# Side-chain chemistry of a minibinder against a putative HTH-type transcriptional regulator

A surface that mixes arginines and lysines with exposed tyrosines and acidic side chains poses a problem of complementarity: a binder must cover it while compensating for the water it strips from polar groups. Here that surface belonged to a putative HTH-type transcriptional regulator, and the binder was an 82-residue pair of helices joined by an acidic loop.

Target sequence: MTYSISEVAKELNLTVYTLRYYDKEGLMPFVERTPSGVRKFKESDIDFLKIIQCLKLTGMPIKDIKDFIEWCSEGDSTLQERYDMFIERKASVEAQMEELRKTMEVIEHKCDYYKTAIAAGTEDIHKKNKMGQSVTN

Starting binder: NLRRIRRYLRREYRRFQRLYRRYKRNYNRLVAEAEDDDDDDDDGGDEEVDNEIFAAIYLVDTAQEALGILADMLVAIERLLQ

Computed backbone of the complex, before any changes:
């Protein structure tokens, strides 16, 4: 069973423009074409593109993703390189999550701040520093 | 010192997040303004596509890569600070 580029774009929530760009950049060397040049995607290609998309979302450079694709084509001899890469990707994602967690703390504080101000009808309710000392400004 | 570098890297990370969002909005606008081509066909060879859309994708990807590099630097700095 094969899929068109439009069907793959829909499945991945991407545009056909993005998939054509990926192909131009060498991120889809495994996708076969018909004799007339039309791309035909297998189910396994879609699964692999989901992994590639995940790596891009972590901010992995295209050059490094191409290395991963090549390692996959080389078989079991590259298992260690692929594992080490995902370990480093995990650490990168954990750092990105920590930055978001810090942002969430600020947002939660502001949610409480404005909830209190709305109930009082004014932000001036917060001038009193009701609980615990916090450096403001 | 390493704590000052960490603070700088976090500031740059947030700056590139804003840049990424701006480039993403521009990409989304350009795709929305492009009329639907009902044609699913590849061009069959050399693809002449809207260079403006490809440039927008390049900028989004470049900003995303910068965020990844900055995150990797933060991992390295945190290990050095332990």
């Amino acid at each position: 069973m094969t899929y068109s580029i439009s069907e793959v774009a829909k499945e991945l929530n991407l545009t056909v423009y993005t998939l054509r760009y990926y192909d131009k950049e060498g991120l889809m060397p495994f996708v076969e074409r018909t004799p007339s040049g039309v791309r035909k995607f297998k189910e396994s290609d879609i699964d692999f593109l989901k992994i590639i998309q995940c790596l891009k979302l972590t901010g992995m450079p295209i050059k490094d993703i191409k290395d991963f694709i090549e390692w996959c084509s080389e078989g079991d001899s590259t298992l260690q390189e692929r594992y080490d890469m995902f370990i480093e990707r995990k650490a990168s994602v954990e750092a990105q999550m920590e930055e978001l967690r810090k942002t969430m703390e600020v947002i939660e504080h502001k949610c409480d701040y404005y909830k209190t101000a709305i109930a009082a009808g004014t932000e001036d309710i917060h001038k009193k520093n009701k609980m615990g000392q916090s450096v403001t400004n | 010192n390493l704590r000052r570098i960490r603070r700088y890297l976090r500031r740059e990370y947030r700056r590139f997040q804003r840049l990424y969002r701006r480039y993403k909005r521009n990409y989304n606008r350009l795709v929305a303004e492009a009329e639907d081509d009902d044609d699913d066909d590849d061009d069959g060879g050399d693809e002449e596509v809207d260079n403006e859309i490809f440039a927008a994708i390049y900028l989004v990807d470049t900003a995303q890569e910068a965020l990844g590099i900055l995150a990797d630097m933060l991992v390295a700095i945190e290990r050095l600070l332990q």

All structures and changes in binding described here were computed rather than measured. Each step introduced mutations into the working design, the best binder up to that point.

## The middle of helix 2

Step 1 combined Y58L and R79W, and this binder was predicted to engage the target less tightly than the starting design. Binder position 58 only grazed target Y21 with either side chain, and position 79, farther along helix 2, had no stable contact before or after. The contacts did not explain the loss.

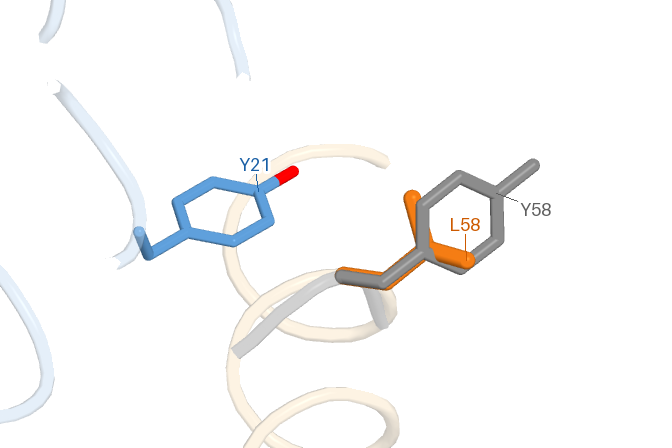
Y58L beside target Y21, with the old side chain gray, the new one orange and target residues blue. Dashes in these pictures mark polar contacts in a single prediction; the text follows the consensus of the predictions, so the two can differ.

In step 2, predicted affinity for the D61P variant fell sharply. Binder D61 had formed a salt bridge with target K56, whereas the variant could not be placed reliably. Proline removes both the charge and a backbone hydrogen-bond donor, so it may also have distorted helix 2.

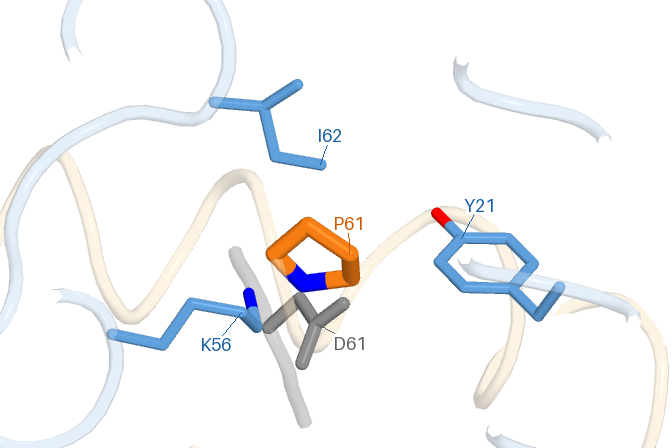
D61P laid onto the earlier design's pose, near target Y21, K56 and I62.

## The acidic loop and the tyrosine patch

In step 3, the binder with G44E was predicted to outbind the working design by a wide margin. The loop glycine had no lasting contact, but glutamate formed salt bridges with target R33 and R39, a plausible source of the gain. The loop also rearranged: backbone hydrogen bonding to target R20 passed from binder D41 to D42 and D43, D43 settled against target V38, and D42 lost its bridge to target R39. G44E was carried forward.

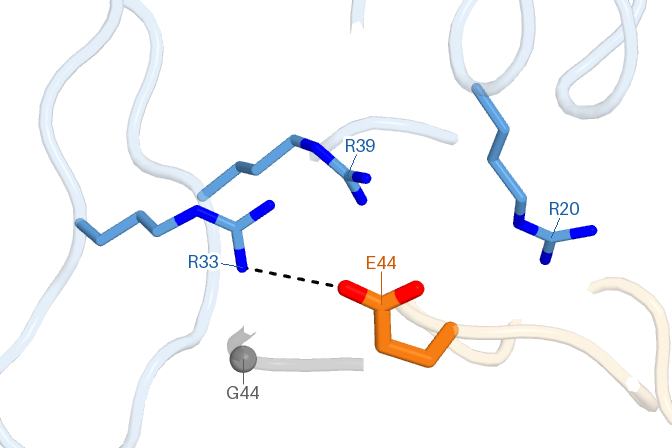
G44E with target R20, R33 and R39, the old binder laid onto the new pose.

The Y58R mutant of step 4 was expected to bind less avidly than the working design. Arginine, like tyrosine, only brushed target Y21. Binder D61 gained a hydrogen bond to that ring, but binder A34 lost contact with target Y17, and binder D43 with target R20 and V38, suggesting an indirect cost.

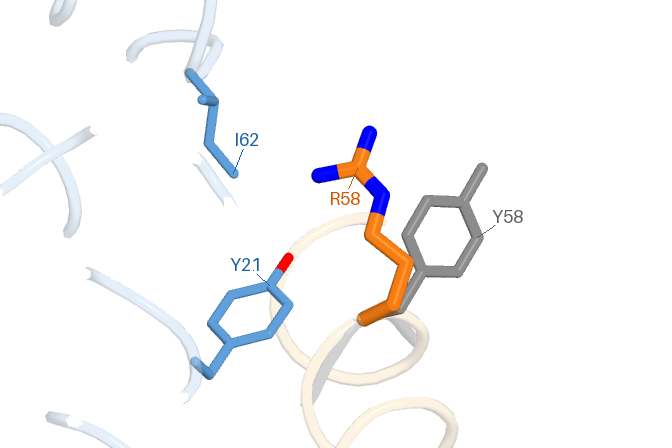
Y58R near target Y21 and I62.

In step 5, the binder bearing Y27E and E35D, both in helix 1, was modelled as engaging the target less tightly than the working design. Binder Y27 had hydrogen-bonded to target T15 and T18, while the shorter glutamate scarcely reached T18. Position 35 lost a marginal contact with target Y17. The missing hydrogen bonds were a plausible cause, although neither mutation was tested alone.

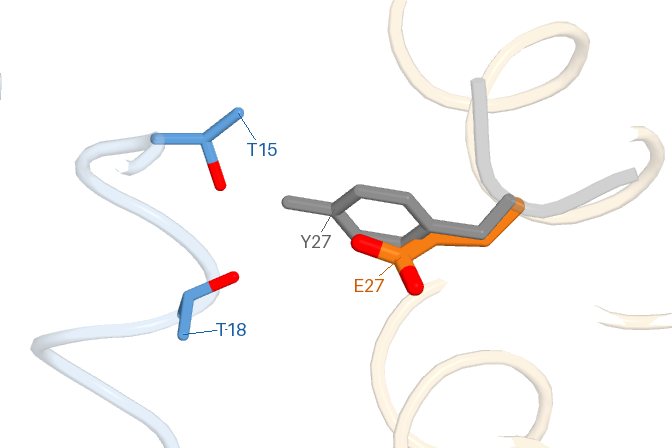
Y27E beside target T15 and T18.

## Helix 2 and the adjoining loop

In step 6, predicted affinity for the E65Q variant dropped steeply. Both side chains lay against target P61, but binder A34 parted from target Y17, and the loop lost backbone hydrogen bonds to target R20. Because glutamine nearly preserves the shape of glutamate, the charge probably mattered, though the local contacts did not show how.

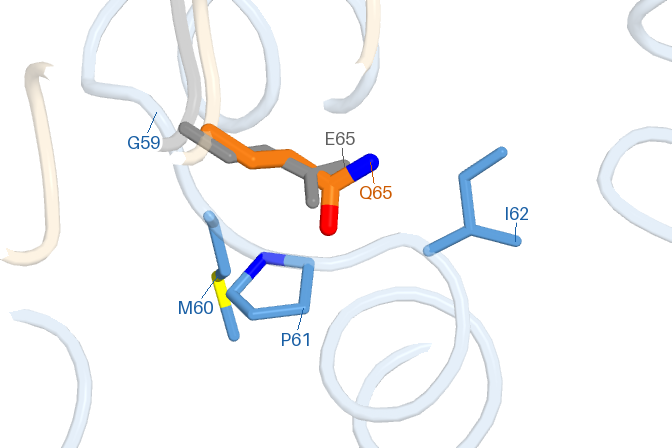
E65Q beside target G59, M60, P61 and I62.

In step 7, the binder with N51E was predicted to underperform the working design severely. Asparagine, early in helix 2, had lightly touched target K24. Glutamate formed no salt bridge there, and the loop lost backbone hydrogen bonds to target R20 and R39. Another negative charge near so acidic a loop may have displaced it.

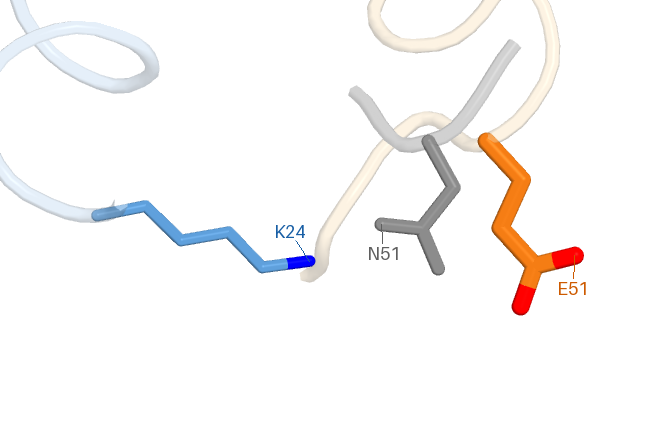
N51E near target K24.

The F54Y mutant of step 8 was expected to bind far less avidly than the working design. Binder F54 had nestled against target R20, Y21 and K24. Tyrosine retained only the latter two, and the loop also lost its hydrogen bonds to R20. The site may have lacked room or a polar partner for the added hydroxyl.

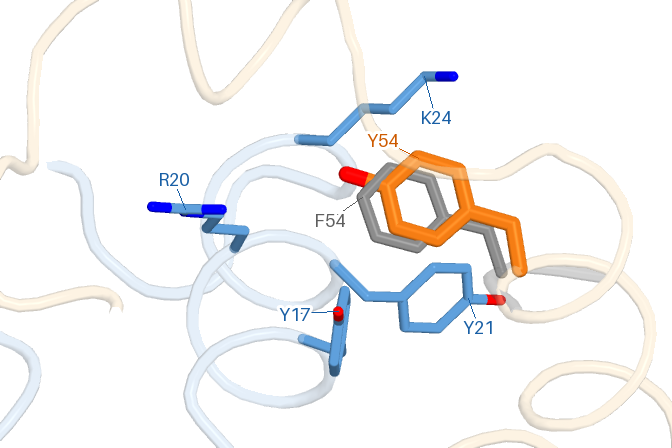
F54Y among target Y17, R20, Y21 and K24.

In step 9, the binder bearing E44G and A71V was predicted to engage the target much less tightly than the working design. Restoring glycine removed this position's salt bridges to target R33 and R39. In helix 2, alanine had touched target A95 and Q96, whereas valine touched S92 and Q96. Given step 3, the reversion could account for the loss, leaving the effect of valine unresolved.

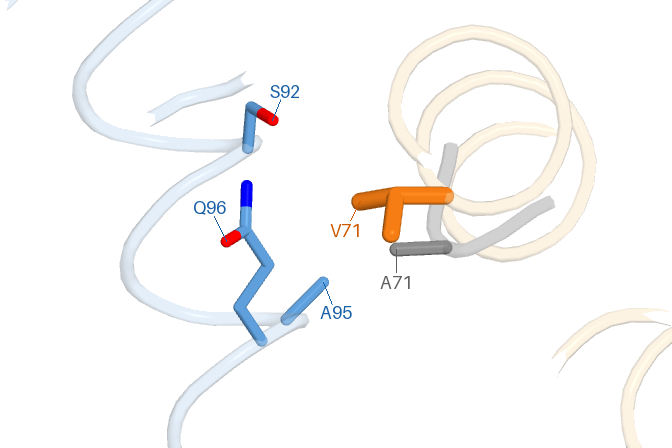
A71V against target S92, A95 and Q96.

In step 10, predicted affinity for the variant with D61K and Q64F fell greatly. No dependable binding arrangement emerged. Lysine would put a like charge opposite target K56, the former partner of binder D61, while phenylalanine added bulk where glutamine had skimmed target K56, L57 and G59. Either could have contributed.

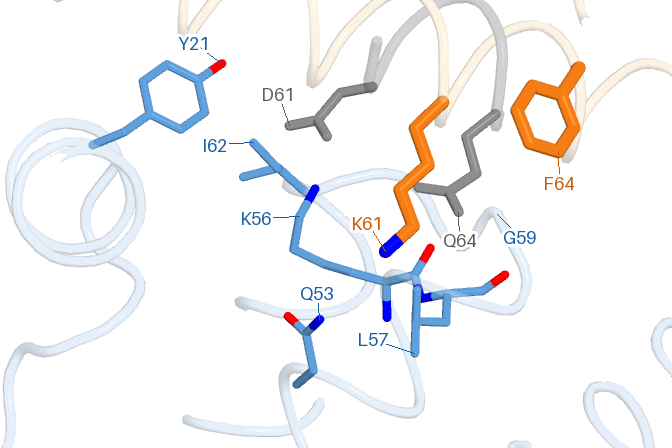
Q64F and D61K laid onto the earlier design's pose, near target Y21, Q53, K56, L57, G59 and I62.

In step 11, the binder with L74V roughly matched the working design in predicted binding and was not adopted. Both side chains rested against target E99, suggesting tolerance of a smaller aliphatic group. Binder E65 gained contact with target G59, while binder E78 approached the like-charged target E99.

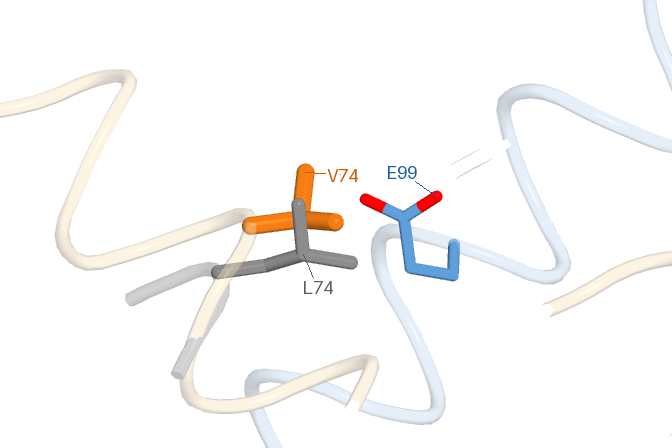
L74V against target E99.

The D50E mutant of step 12 was expected to bind less avidly than the working design. The salt bridge to target R20 survived, and glutamate added contact with target Y17, but the loop lost its backbone hydrogen bonds to R20 and its contact with target V38. The extra methylene may have disturbed how helix and loop shared that arginine.

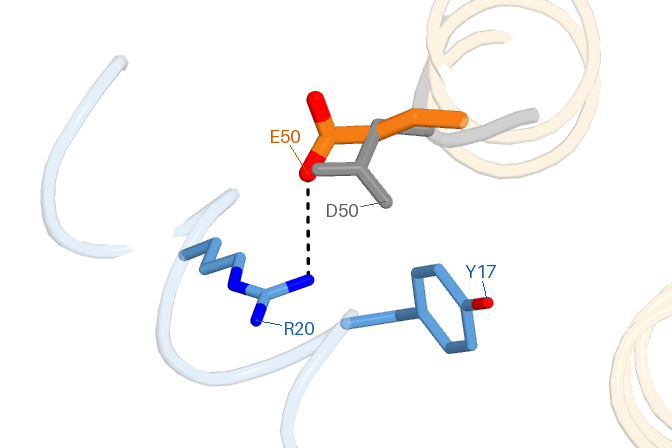
D50E beside target Y17 and R20.

## Polar positions along both helices

In step 13, the binder bearing Q64R and D72E was predicted to engage the target more tightly than the working design. Where glutamine had made only glancing contacts, arginine hydrogen-bonded to target Q96 and the backbone of target L57. Glutamate at 72 kept the hydrogen bond to target S92 and added packing there, while remaining near the like-charged target E88. Longer reach may have helped at either position, and both mutations were carried forward.

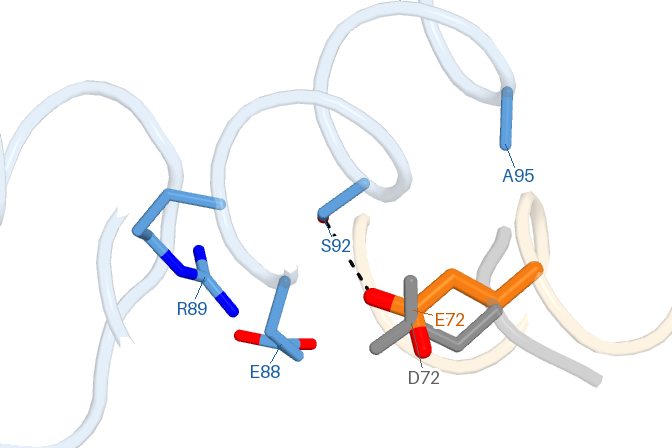
D72E near target E88, R89, S92 and A95.

In step 14, predicted affinity for the variant with K24Q and E65Q went down markedly. Binder position 24, in helix 1, had no persistent target contact in either form, and position 65 stayed against target P61. Binder D41 gained bonds to target R39, but binder D43 lost interactions with target R20, V38 and R39. The result echoed E65Q alone, although K24Q could have contributed.

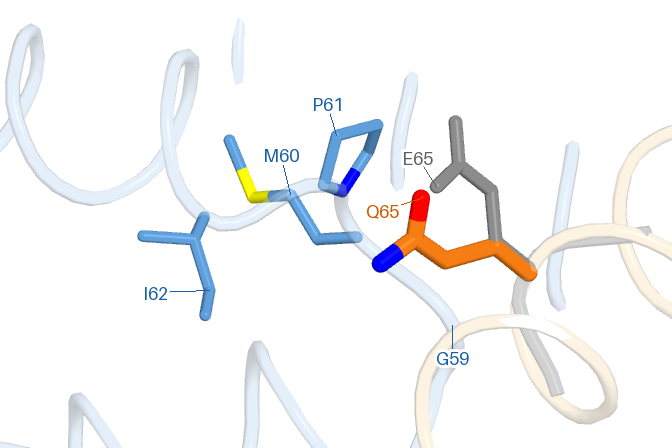
E65Q with target G59, M60, P61 and I62.

In step 15, the binder with E52T and Y58R was computed to be about level with the working design and was not retained. Position 52 in helix 2 made no stable target contact either way. Binder R58 now lay against target Y21 and formed a salt bridge with target E25, while binder R64 exchanged its hydrogen bond to target Q96 for packing against target L57 and G59. These changes may have offset one another. The contrast with step 4 could reflect E52T or the altered background.

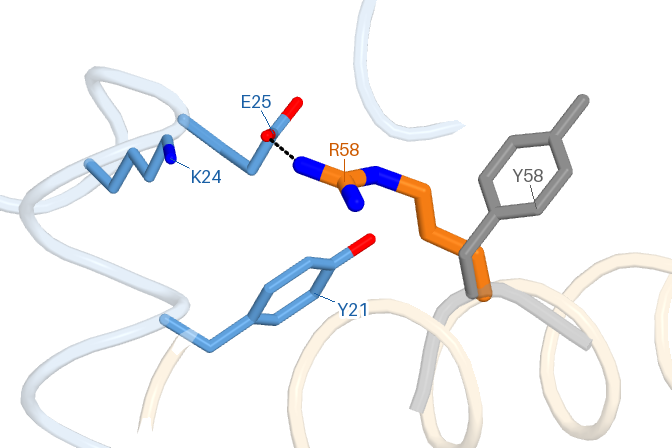
Y58R beside target Y21, K24 and E25.

The mutant of step 16, with Y27F and E65Q, was expected to bind far less avidly than the working design. Its position on the target was uncertain. Phenylalanine lacks the hydroxyl suited to bonding with target T15 and T18, but E65Q, beside target P61, had already been costly alone, so the loss could not be assigned to Y27F.

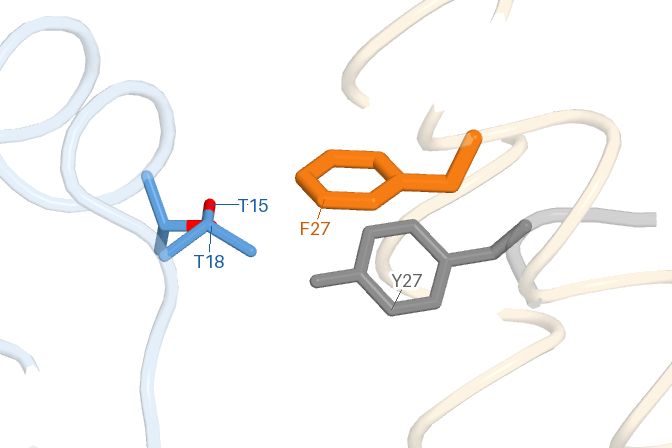
Y27F near target T15 and T18.

## The interface as a whole

The best design came from step 13. It carried G44E, Q64R and D72E and was predicted to bind far better than the starting binder.

Final binder: NLRRIRRYLRREYRRFQRLYRRYKRNYNRLVAEAEDDDDDDDDEGDEEVDNEIFAAIYLVDTAREALGILAEMLVAIERLLQ

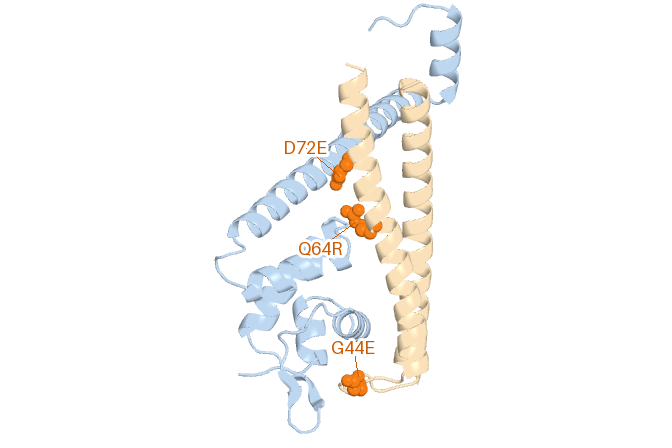
The final complex, with the target pale blue, the binder pale orange and side chains differing from the start as orange spheres.

The predictions favored acidic binder residues opposite the target's basic ones: D43 and E44 at R33 and R39, the short D50 at R20, and D61 at K56. They also favored glutamate over glutamine at binder position 65. Nonpolar binder residues V31, A34, I53, F54 and I57 covered target Y17 and Y21, with phenylalanine preferred to tyrosine at 54, the only one of these varied. Binder Y27 supplied hydrogen bonds, and the long polar R64 and E72 were favored as a pair.

The predictions argued against proline at binder position 61, glutamate at 51 and glycine at 44. Even conservative mutations were often costly, and many losses coincided with the loop losing backbone hydrogen bonds to target R20. The favored binder therefore covered the target's tyrosines while keeping its acidic loop seated on the arginines.